Antibody variants against a rubredoxin-like domain-containing protein

Target, a rubredoxin-like domain-containing protein: MSFPLDLDGFLRRECPHCEQEFKWHHGKTEEAPQDFVYPDVHWCPLCGQSAAIDQWWTPTQLDYQRAVVVGPLMDQVADELFSGISDSKNFKVTRASSRREVPDPLVEPDDMIIVEPPCHPWEPVKVDDDAKAPYFCLICGASFTV

Starting antibody Fv, numbered sequentially along each chain: VH: QVQLQESGPGLVKPSETLSLTCTVSGFSVSKANWHWVRQAPGKGLEWLGVINWLKLTHYNTPFTSRLTISVDTSKNQFSLKLSSVTAADTAVYYCARSVGGAFAHWGQGTLVTVSS VL: EIVLTQSPDFQSVTPKEKVTITCRASQSVEKYLHWYQQKPDQSPKLLIKHISTLMSGIPSRFSGSGSGTDFTLTINSLEAEDAATYYCQQGHARPYTFGQGTKLEIK

Folding the sequences together gives this model.
């Protein structure tokens, strides 16, 4: 399962410190140097604080993942359990529905603007068009304006 | 400020190709997403398509076989070609730049008439 | 494709009155609903983005409200210069779509 990307291929993220949203190209751009390697942490483009790579999911992304992945697995486990019960007893057990409603697919709007850090211009991020400078490089945390 | 201006022929014969150019001033054409929108006389607005900063295109469904949007970075322009036109393609054509999912910058518009 | 339906299609209005235009989306567009004003022989002008954010230079008599699928543009004291056609637009999902328009005329 994958989350949707916007027109430019950017993935929405949320900073665990300031709770502001931004977008990241979720991988190397074609302009990245051959020897470029992502660091173990990223820096928030809006507040400059860092977190491990896996700390940037939005609540909506986490809720969707839970509904799409966890729900069907629980339904499958319930189906297997009740099938065994109905076969082996001298009284009938009617299976109660445990299935979750499947949510609509997520959509990623084209709602943000690209900013490029001068230190790592091959790693642009997207921010709201009314976000105030300074911004911070996702890769190294250096502050910049545009 | 960002300024957009459409140019091209105002009259195109049926079955030929409509070709328009949008000249961008005050902003690099290679650093944004650029749209074409049209409006038939007396009618509403119809989104045609977009070319993104990676030069990938997305077209509205009715136009996928006839529409080409391209960019010329050396002239700071982007262009529209619509092939096999009919009278139904008569419209004012606008180029536009989106900001935050909305069209904040528009060209003046150019009327293209498809007639014999 | 998300269809936007405006109401009314046409309205003739006395200056200084309050005007309300509605836009209904066929499915949720979240906050990505925008309003434009278009005067004859002019390009559209963005008035309001994201439901209620008034663009710079737009008079405060314009306001927007709504959520999800039902949205409203309000002009609280109509001026003669507000005679125009008004469009809603969704930027939630491609293809981007516009409402059919609401034409306001001055009595």
């Amino acid at each position: 399962m994958s989350f949707p990307l916007d027109l430019d291929g950017f993935l929405r993220r949320e900073c665990p410190h300031c709770e502001q949203e931004f977008k990241w190209h979720h991988g190397k751009t074609e302009e990245a140097p051959q020897d470029f390697v992502y660091p173990d942490v990223h820096w928030c483009p809006l507040c400059g604080q860092s977190a491990a790579i896996d700390q940037w999911w939005t609540p909506t992304q986490l809720d969707y993942q839970r509904a799409v992945v966890v729900g069907p697995l629980m339904d499958q486990v319930a189906d297997e359990l009740f099938s065994g019960i109905s076969d082996s007893k001298n009284f009938k057990v009617t299976r109660a529905s445990s299935r979750r409603e499947v949510p609509d697919p997520l959509v990623e709007p084209d709602d943000m603007i690209i900013v490029e850090p001068p230190c790592h211009p091959w790693e642009p991020v997207k921010v709201d068009d009314d976000a105030k400078a300074p911004y911070f490089c996702l890769i190294c945390g250096a502050s910049f304006t545009v | 400020q960002v300024q957009l201006q459409e140019s091209g022929p105002g009259l195109v014969k049926p079955s030929e190709t409509l070709s328009l150019t949008c000249t961008v001033s005050g902003f690099s054409v290679s650093k944004a997403n650029w749209h074409w929108v049209r409006q038939a006389p007396g009618k509403g607005l119809e989104w045609l398509g977009v070319i993104n900063w990676l030069k990938l295109t997305h077209y509205n469904t009715p136009f996928t076989s006839r529409l080409t949007i391209s960019v010329d970075t050396s002239k700071n322009q982007f262009s529209l070609k619509l092939s096999s036109v009919t009278a139904a393609d008569t419209a004012v054509y606008y180029c536009a730049r989106s900001v935050g999912g909305a069209f904040a910058h528009w060209g003046q518009g150019t009327l293209v008439t498809v007639s014999s | 494709e998300i269809v936007l339906t405006q109401s009314p299609d046409f309205q003739s209005v006395t200056p200084k009155e309050k005007v309300t235009i509605t836009c209904r989306a066929s499915q949720s567009v979240e906050k990505y609903l925008h309003w434009y004003q278009q005067k004859p022989d002019q390009s559209p002008k963005l008035l309001i983005k994201h439901i209620s954010t008034l663009m710079s230079g737009i008079p405060s008599r314009f306001s927007g409200s709504g959520s999800g699928t039902d949205f409203t543009l309000t002009i609280n004291s109509l001026e003669a210069e507000d005679a125009a056609t008004y469009y809603c637009q969704q930027g939630h999902a491609r293809p981007y779509t516009f409402g059919q328009g609401t034409k306001l005329e001055i009595k």

All structures and binding effects described here were computed, and would need to be confirmed by experiment.

Variant 1. Light-chain R94K exchanged one positive side chain for another in CDR-L3. The starting design, which served as the reference, had no reliable binding pose, so the contacts of the arginine were unknown. For this variant, the predicted affinity declined, and the mutation was dropped. Its pose was also uncertain, leaving no contacts to explain the result.

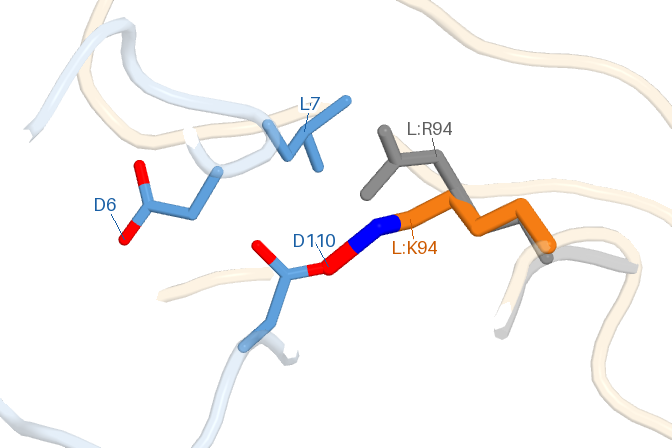
Light-chain R94K with target D6, L7 and D110; in the close-ups, the old side chain is gray, the new one orange and the target residues blue. These views use one predicted model apiece and draw its polar contacts as dashes; the description keeps to bonds found in a majority of the models.

Variant 2. Heavy-chain N52V replaced a polar CDR-H2 residue, whose partners could not be assigned, with a branched hydrophobic one. The variant was predicted to lose affinity for the target, so asparagine stayed. No dependable pose emerged, although a need for a hydrogen-bonding side chain here would fit the loss.

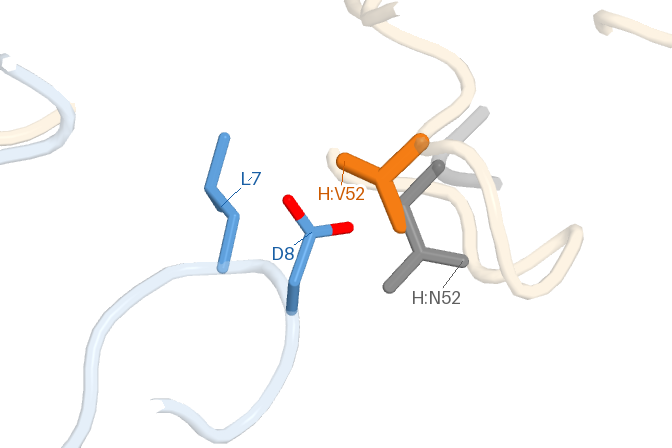
Heavy-chain N52V with target L7 and D8.

Variant 3. Heavy-chain H58K put a flexible, positive lysine in place of a CDR-H2 histidine, again with no known contacts. Taken on its own, the mutation appeared to disfavor binding in the predictions, and the starting design remained the reference. The modelled complex was too uncertain to suggest why.

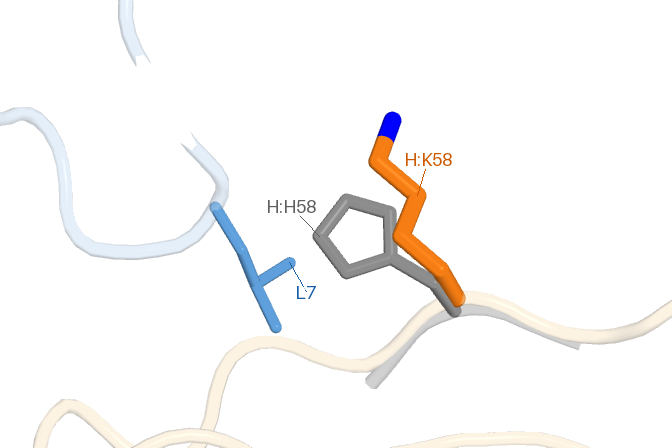
Heavy-chain H58K with target L7.

Variant 4. Heavy-chain W53Q swapped a bulky CDR-H2 tryptophan, likewise without assignable contacts, for a slimmer, polar glutamine. The predicted affinity, set against the reference, came out far ahead, and this variant became the new reference. The antibody now adopted a well-defined pose, in which the glutamine lay against target I113 and I114 and hydrogen-bonded to the backbone of I114. Its amide probably suited the exposed backbone of this target strand, where the large ring may have been hard to accommodate.

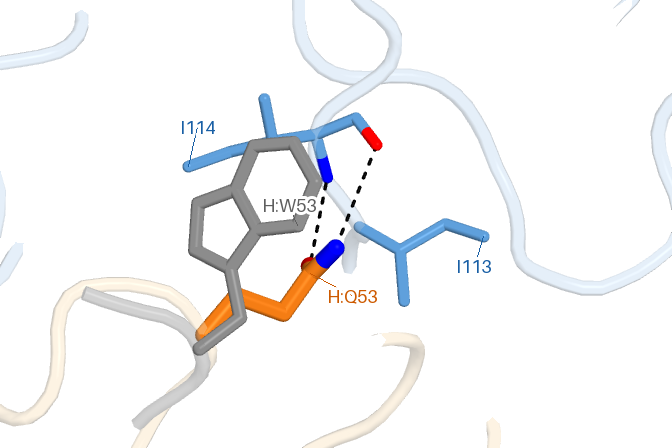
Heavy-chain W53Q with target I113 and I114, the earlier antibody superimposed on the variant's pose.

Variant 5. Heavy-chain L56W enlarged a CDR-H2 leucine that rested on target loop residues L7 and D8. The mutation impaired predicted binding and was discarded. Tryptophan touched target D8, F10 and H25, while heavy-chain N33 and H58 gained hydrogen bonds. However, heavy-chain L54 came away from target D8, and salt bridges disappeared between heavy-chain R97 and target D129 and between light-chain R94 and target D110. The bulky ring may have shifted the antibody at the expense of more useful contacts.

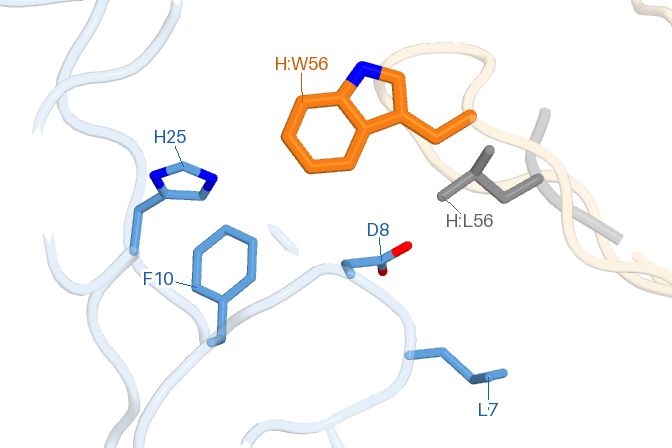
Heavy-chain L56W with target L7, D8, F10 and H25.

Variant 6. Light-chain R94K was tried again, now in a reference where the arginine contacted target L7 and formed a salt bridge with target D110. For this variant, the computed affinity fell sharply, so arginine was retained. Lysine kept the salt bridge but no longer reached L7, and hydrogen bonds were lost from heavy-chain G100 to target D129 and from light-chain Y96 to target D110. Positive charge alone seemed insufficient, and the longer, flat-ended arginine may have helped seat both chains.

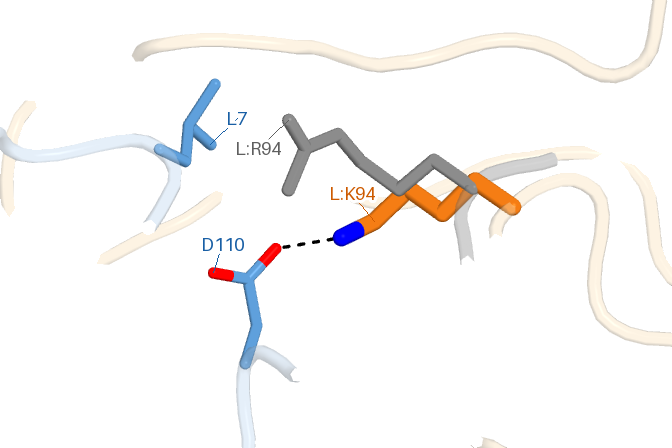
Light-chain R94K with target L7 and D110.

Variant 7. Heavy-chain N33M introduced a longer, nonpolar side chain in CDR-H1, where asparagine only grazed target M112. The variant was predicted to lose a great deal of affinity and was set aside. Methionine pressed against target D110, perhaps crowding that charged group and shielding it from water without offering a polar partner.

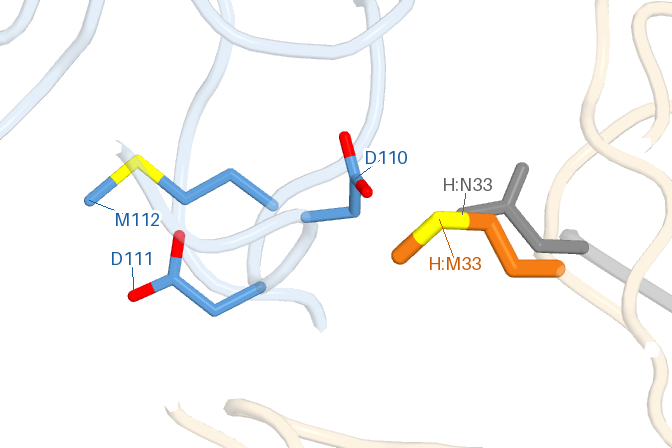
Heavy-chain N33M with target D110, D111 and M112.

Variant 8. Light-chain Y96R replaced a CDR-L3 tyrosine that hydrogen-bonded to target D110. By itself, the mutation appeared strongly unfavorable to modelled binding, and tyrosine stayed. The variant could not be placed reliably on the target. Although arginine can pair with aspartate, light-chain R94 already filled that role, and the rigid ring and hydroxyl of tyrosine may have fitted better than another charge.

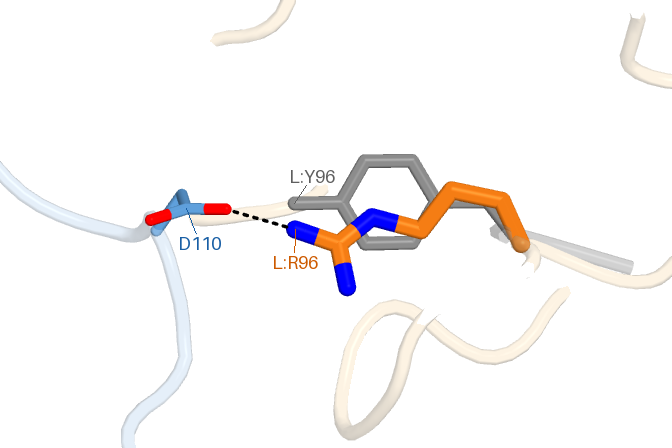
Light-chain Y96R with target D110.

Variant 9. Heavy-chain Q53E turned the amide that contacted target I113 and I114 into an acid of nearly the same shape. Against the reference, its predicted affinity came out far behind, and the mutation was rejected. The pose became uncertain. Charged glutamate cannot donate a hydrogen bond as glutamine can, and it was probably costly to bury beside the isoleucines on an already acidic surface.

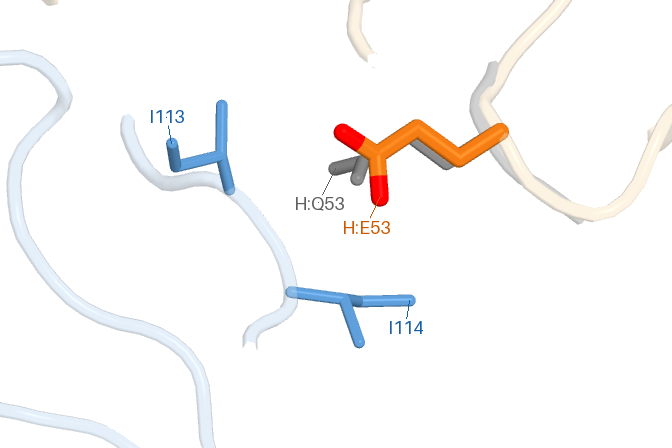
Heavy-chain Q53E with target I113 and I114, the variant superimposed on the earlier design's pose.

Variant 10. Heavy-chain G100Y added a large ring in CDR-H3, where the glycine backbone hydrogen-bonded to target D129. This mutation severely impaired predicted binding and was not kept. No trustworthy pose remained to show the cause, but the loop may have needed the small size or backbone freedom of glycine to approach the aspartate.

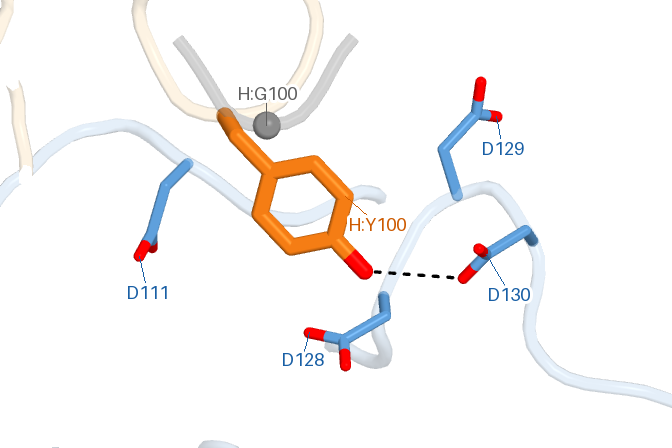
Heavy-chain G100Y with target D111, D128, D129 and D130.

Variant 11. Heavy-chain L56R placed a long, positive side chain where leucine lay against target L7 and D8. For this variant, the predicted affinity improved, making it the reference. Arginine preserved that packing and added a salt bridge to D8, although heavy-chain R97 lost its bridge to target D129 and light-chain Y96 its hydrogen bond to target D110. A side chain that could pack while presenting a polar tip probably suited this partly hydrophobic, partly acidic loop.

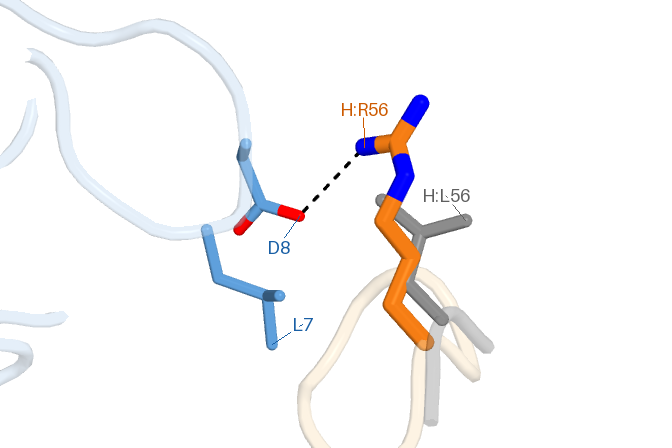
Heavy-chain L56R with target L7 and D8.

Variant 12. Heavy-chain N52S shortened the CDR-H2 residue that hydrogen-bonded to target D8. The variant was predicted to gain affinity and was carried forward as the reference. Serine kept the bond and also touched target L7, while the heavy-chain L54 backbone gained a hydrogen bond to D8. Heavy-chain R97 and light-chain Y96 recovered their bonds to the target, though heavy-chain R56 lost its salt bridge. The smaller residue may have let the loop settle closer while retaining the polarity that valine lacked.

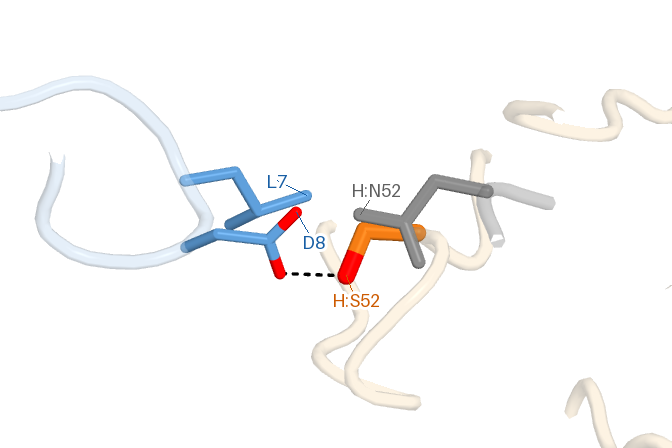
Heavy-chain N52S with target L7 and D8.

Variant 13. Heavy-chain V99R brought a positive charge into CDR-H3, where valine leaned on target D129. Taken alone, the mutation appeared roughly neutral for predicted binding, so the reference was unchanged. Arginine still contacted D129 and bonded to its backbone, and both it and light-chain K49 formed salt bridges with target D130. The heavy-chain L54 backbone bond to target D8 was lost. That loss, along with the cost of stripping water from charged groups, may have cancelled the gains.

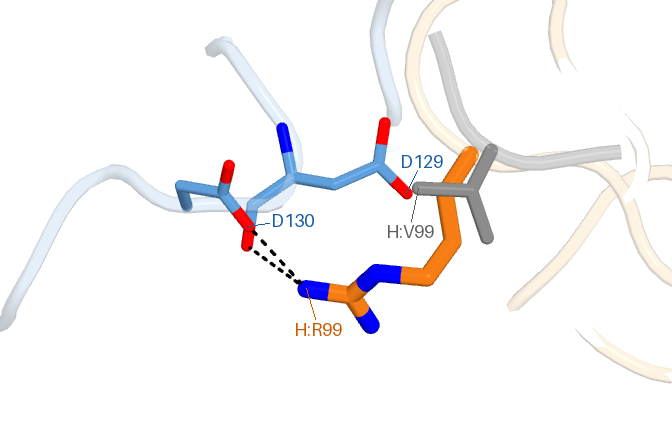
Heavy-chain V99R with target D129 and D130.

Variant 14. Heavy-chain R56Y substituted tyrosine for an arginine that now contacted only target L7. Its computed affinity came out about even with the reference, and arginine was kept. Tyrosine lay against target L7 and D8, and heavy-chain H58 also reached L7. This suggested that the position did not require a charge, and that packing combined with a polar end was enough.

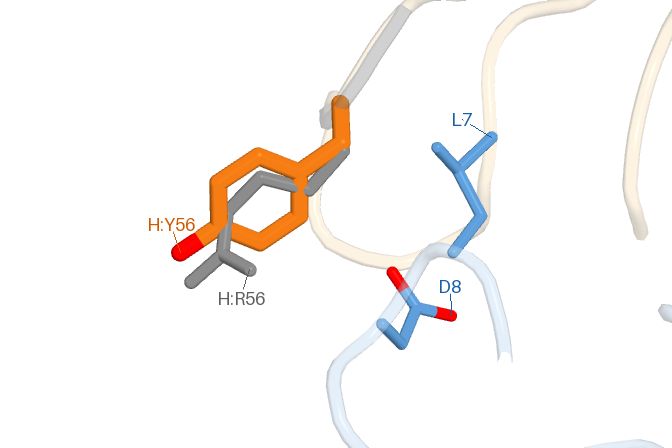
Heavy-chain R56Y with target L7 and D8.

Variant 15. Heavy-chain Q53L put a purely hydrophobic residue in place of the glutamine that touched target I113 and I114 and bonded to the I114 backbone. The mutation greatly weakened predicted binding and was dropped. Leucine kept only the packing against I114. Heavy-chain H58 gained contact with target L7, but heavy-chain G100 lost its bond to target D129. Together with the tryptophan and glutamate results, this pointed to a need for a neutral side chain able to hydrogen-bond to the strand.

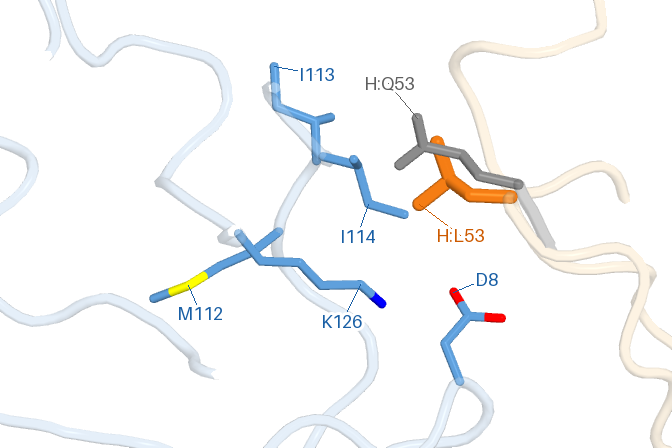
Heavy-chain Q53L with target D8, M112, I113, I114 and K126.

The best design overall was variant 12, which carried heavy-chain N52S/W53Q/L56R and an unchanged light chain. It had a confidently modelled interface and was predicted to bind far better than the starting design.

Its sequence was: VH: QVQLQESGPGLVKPSETLSLTCTVSGFSVSKANWHWVRQAPGKGLEWLGVISQLKRTHYNTPFTSRLTISVDTSKNQFSLKLSSVTAADTAVYYCARSVGGAFAHWGQGTLVTVSS VL: EIVLTQSPDFQSVTPKEKVTITCRASQSVEKYLHWYQQKPDQSPKLLIKHISTLMSGIPSRFSGSGSGTDFTLTINSLEAEDAATYYCQQGHARPYTFGQGTKLEIK

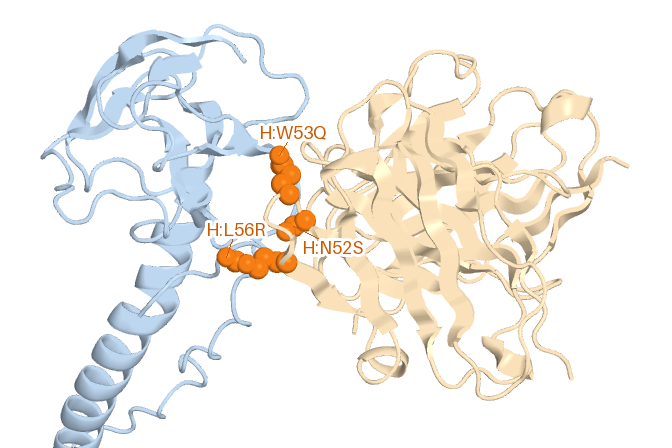
The whole final complex, with the target in pale blue, the antibody in pale orange and the side chains that differ from the start as orange spheres.

Against this target, the predictions favored well-fitted polar side chains in CDR-H2. The clearest preference was for glutamine at heavy-chain 53, lying against target I113 and I114 and bonding to the strand backbone. At the target L7 and D8 loop, they favored a small hydrogen-bonding serine at heavy-chain 52 and arginine or tyrosine at heavy-chain 56, with heavy-chain L54 spanning target D8 and I114.

The favored design also engaged the other acidic loops. Heavy-chain R97, V99 and the G100 backbone met target D129, while light-chain R94 and Y96 held target D110, and neither light-chain residue tolerated the replacement tried. Light-chain Y32 contacted target P109 and D111, and light-chain H92 and A93 covered target V107, although these positions were never varied.

The predictions disfavored tryptophan, leucine or glutamate at heavy-chain 53, and also valine at 52, tryptophan at 56, lysine at 58, methionine at 33 and tyrosine at 100 of the same chain. Despite the acidic surface, extra positive charge was no dependable route to higher predicted affinity, which appeared to rest more on the size and hydrogen-bonding fit of each side chain.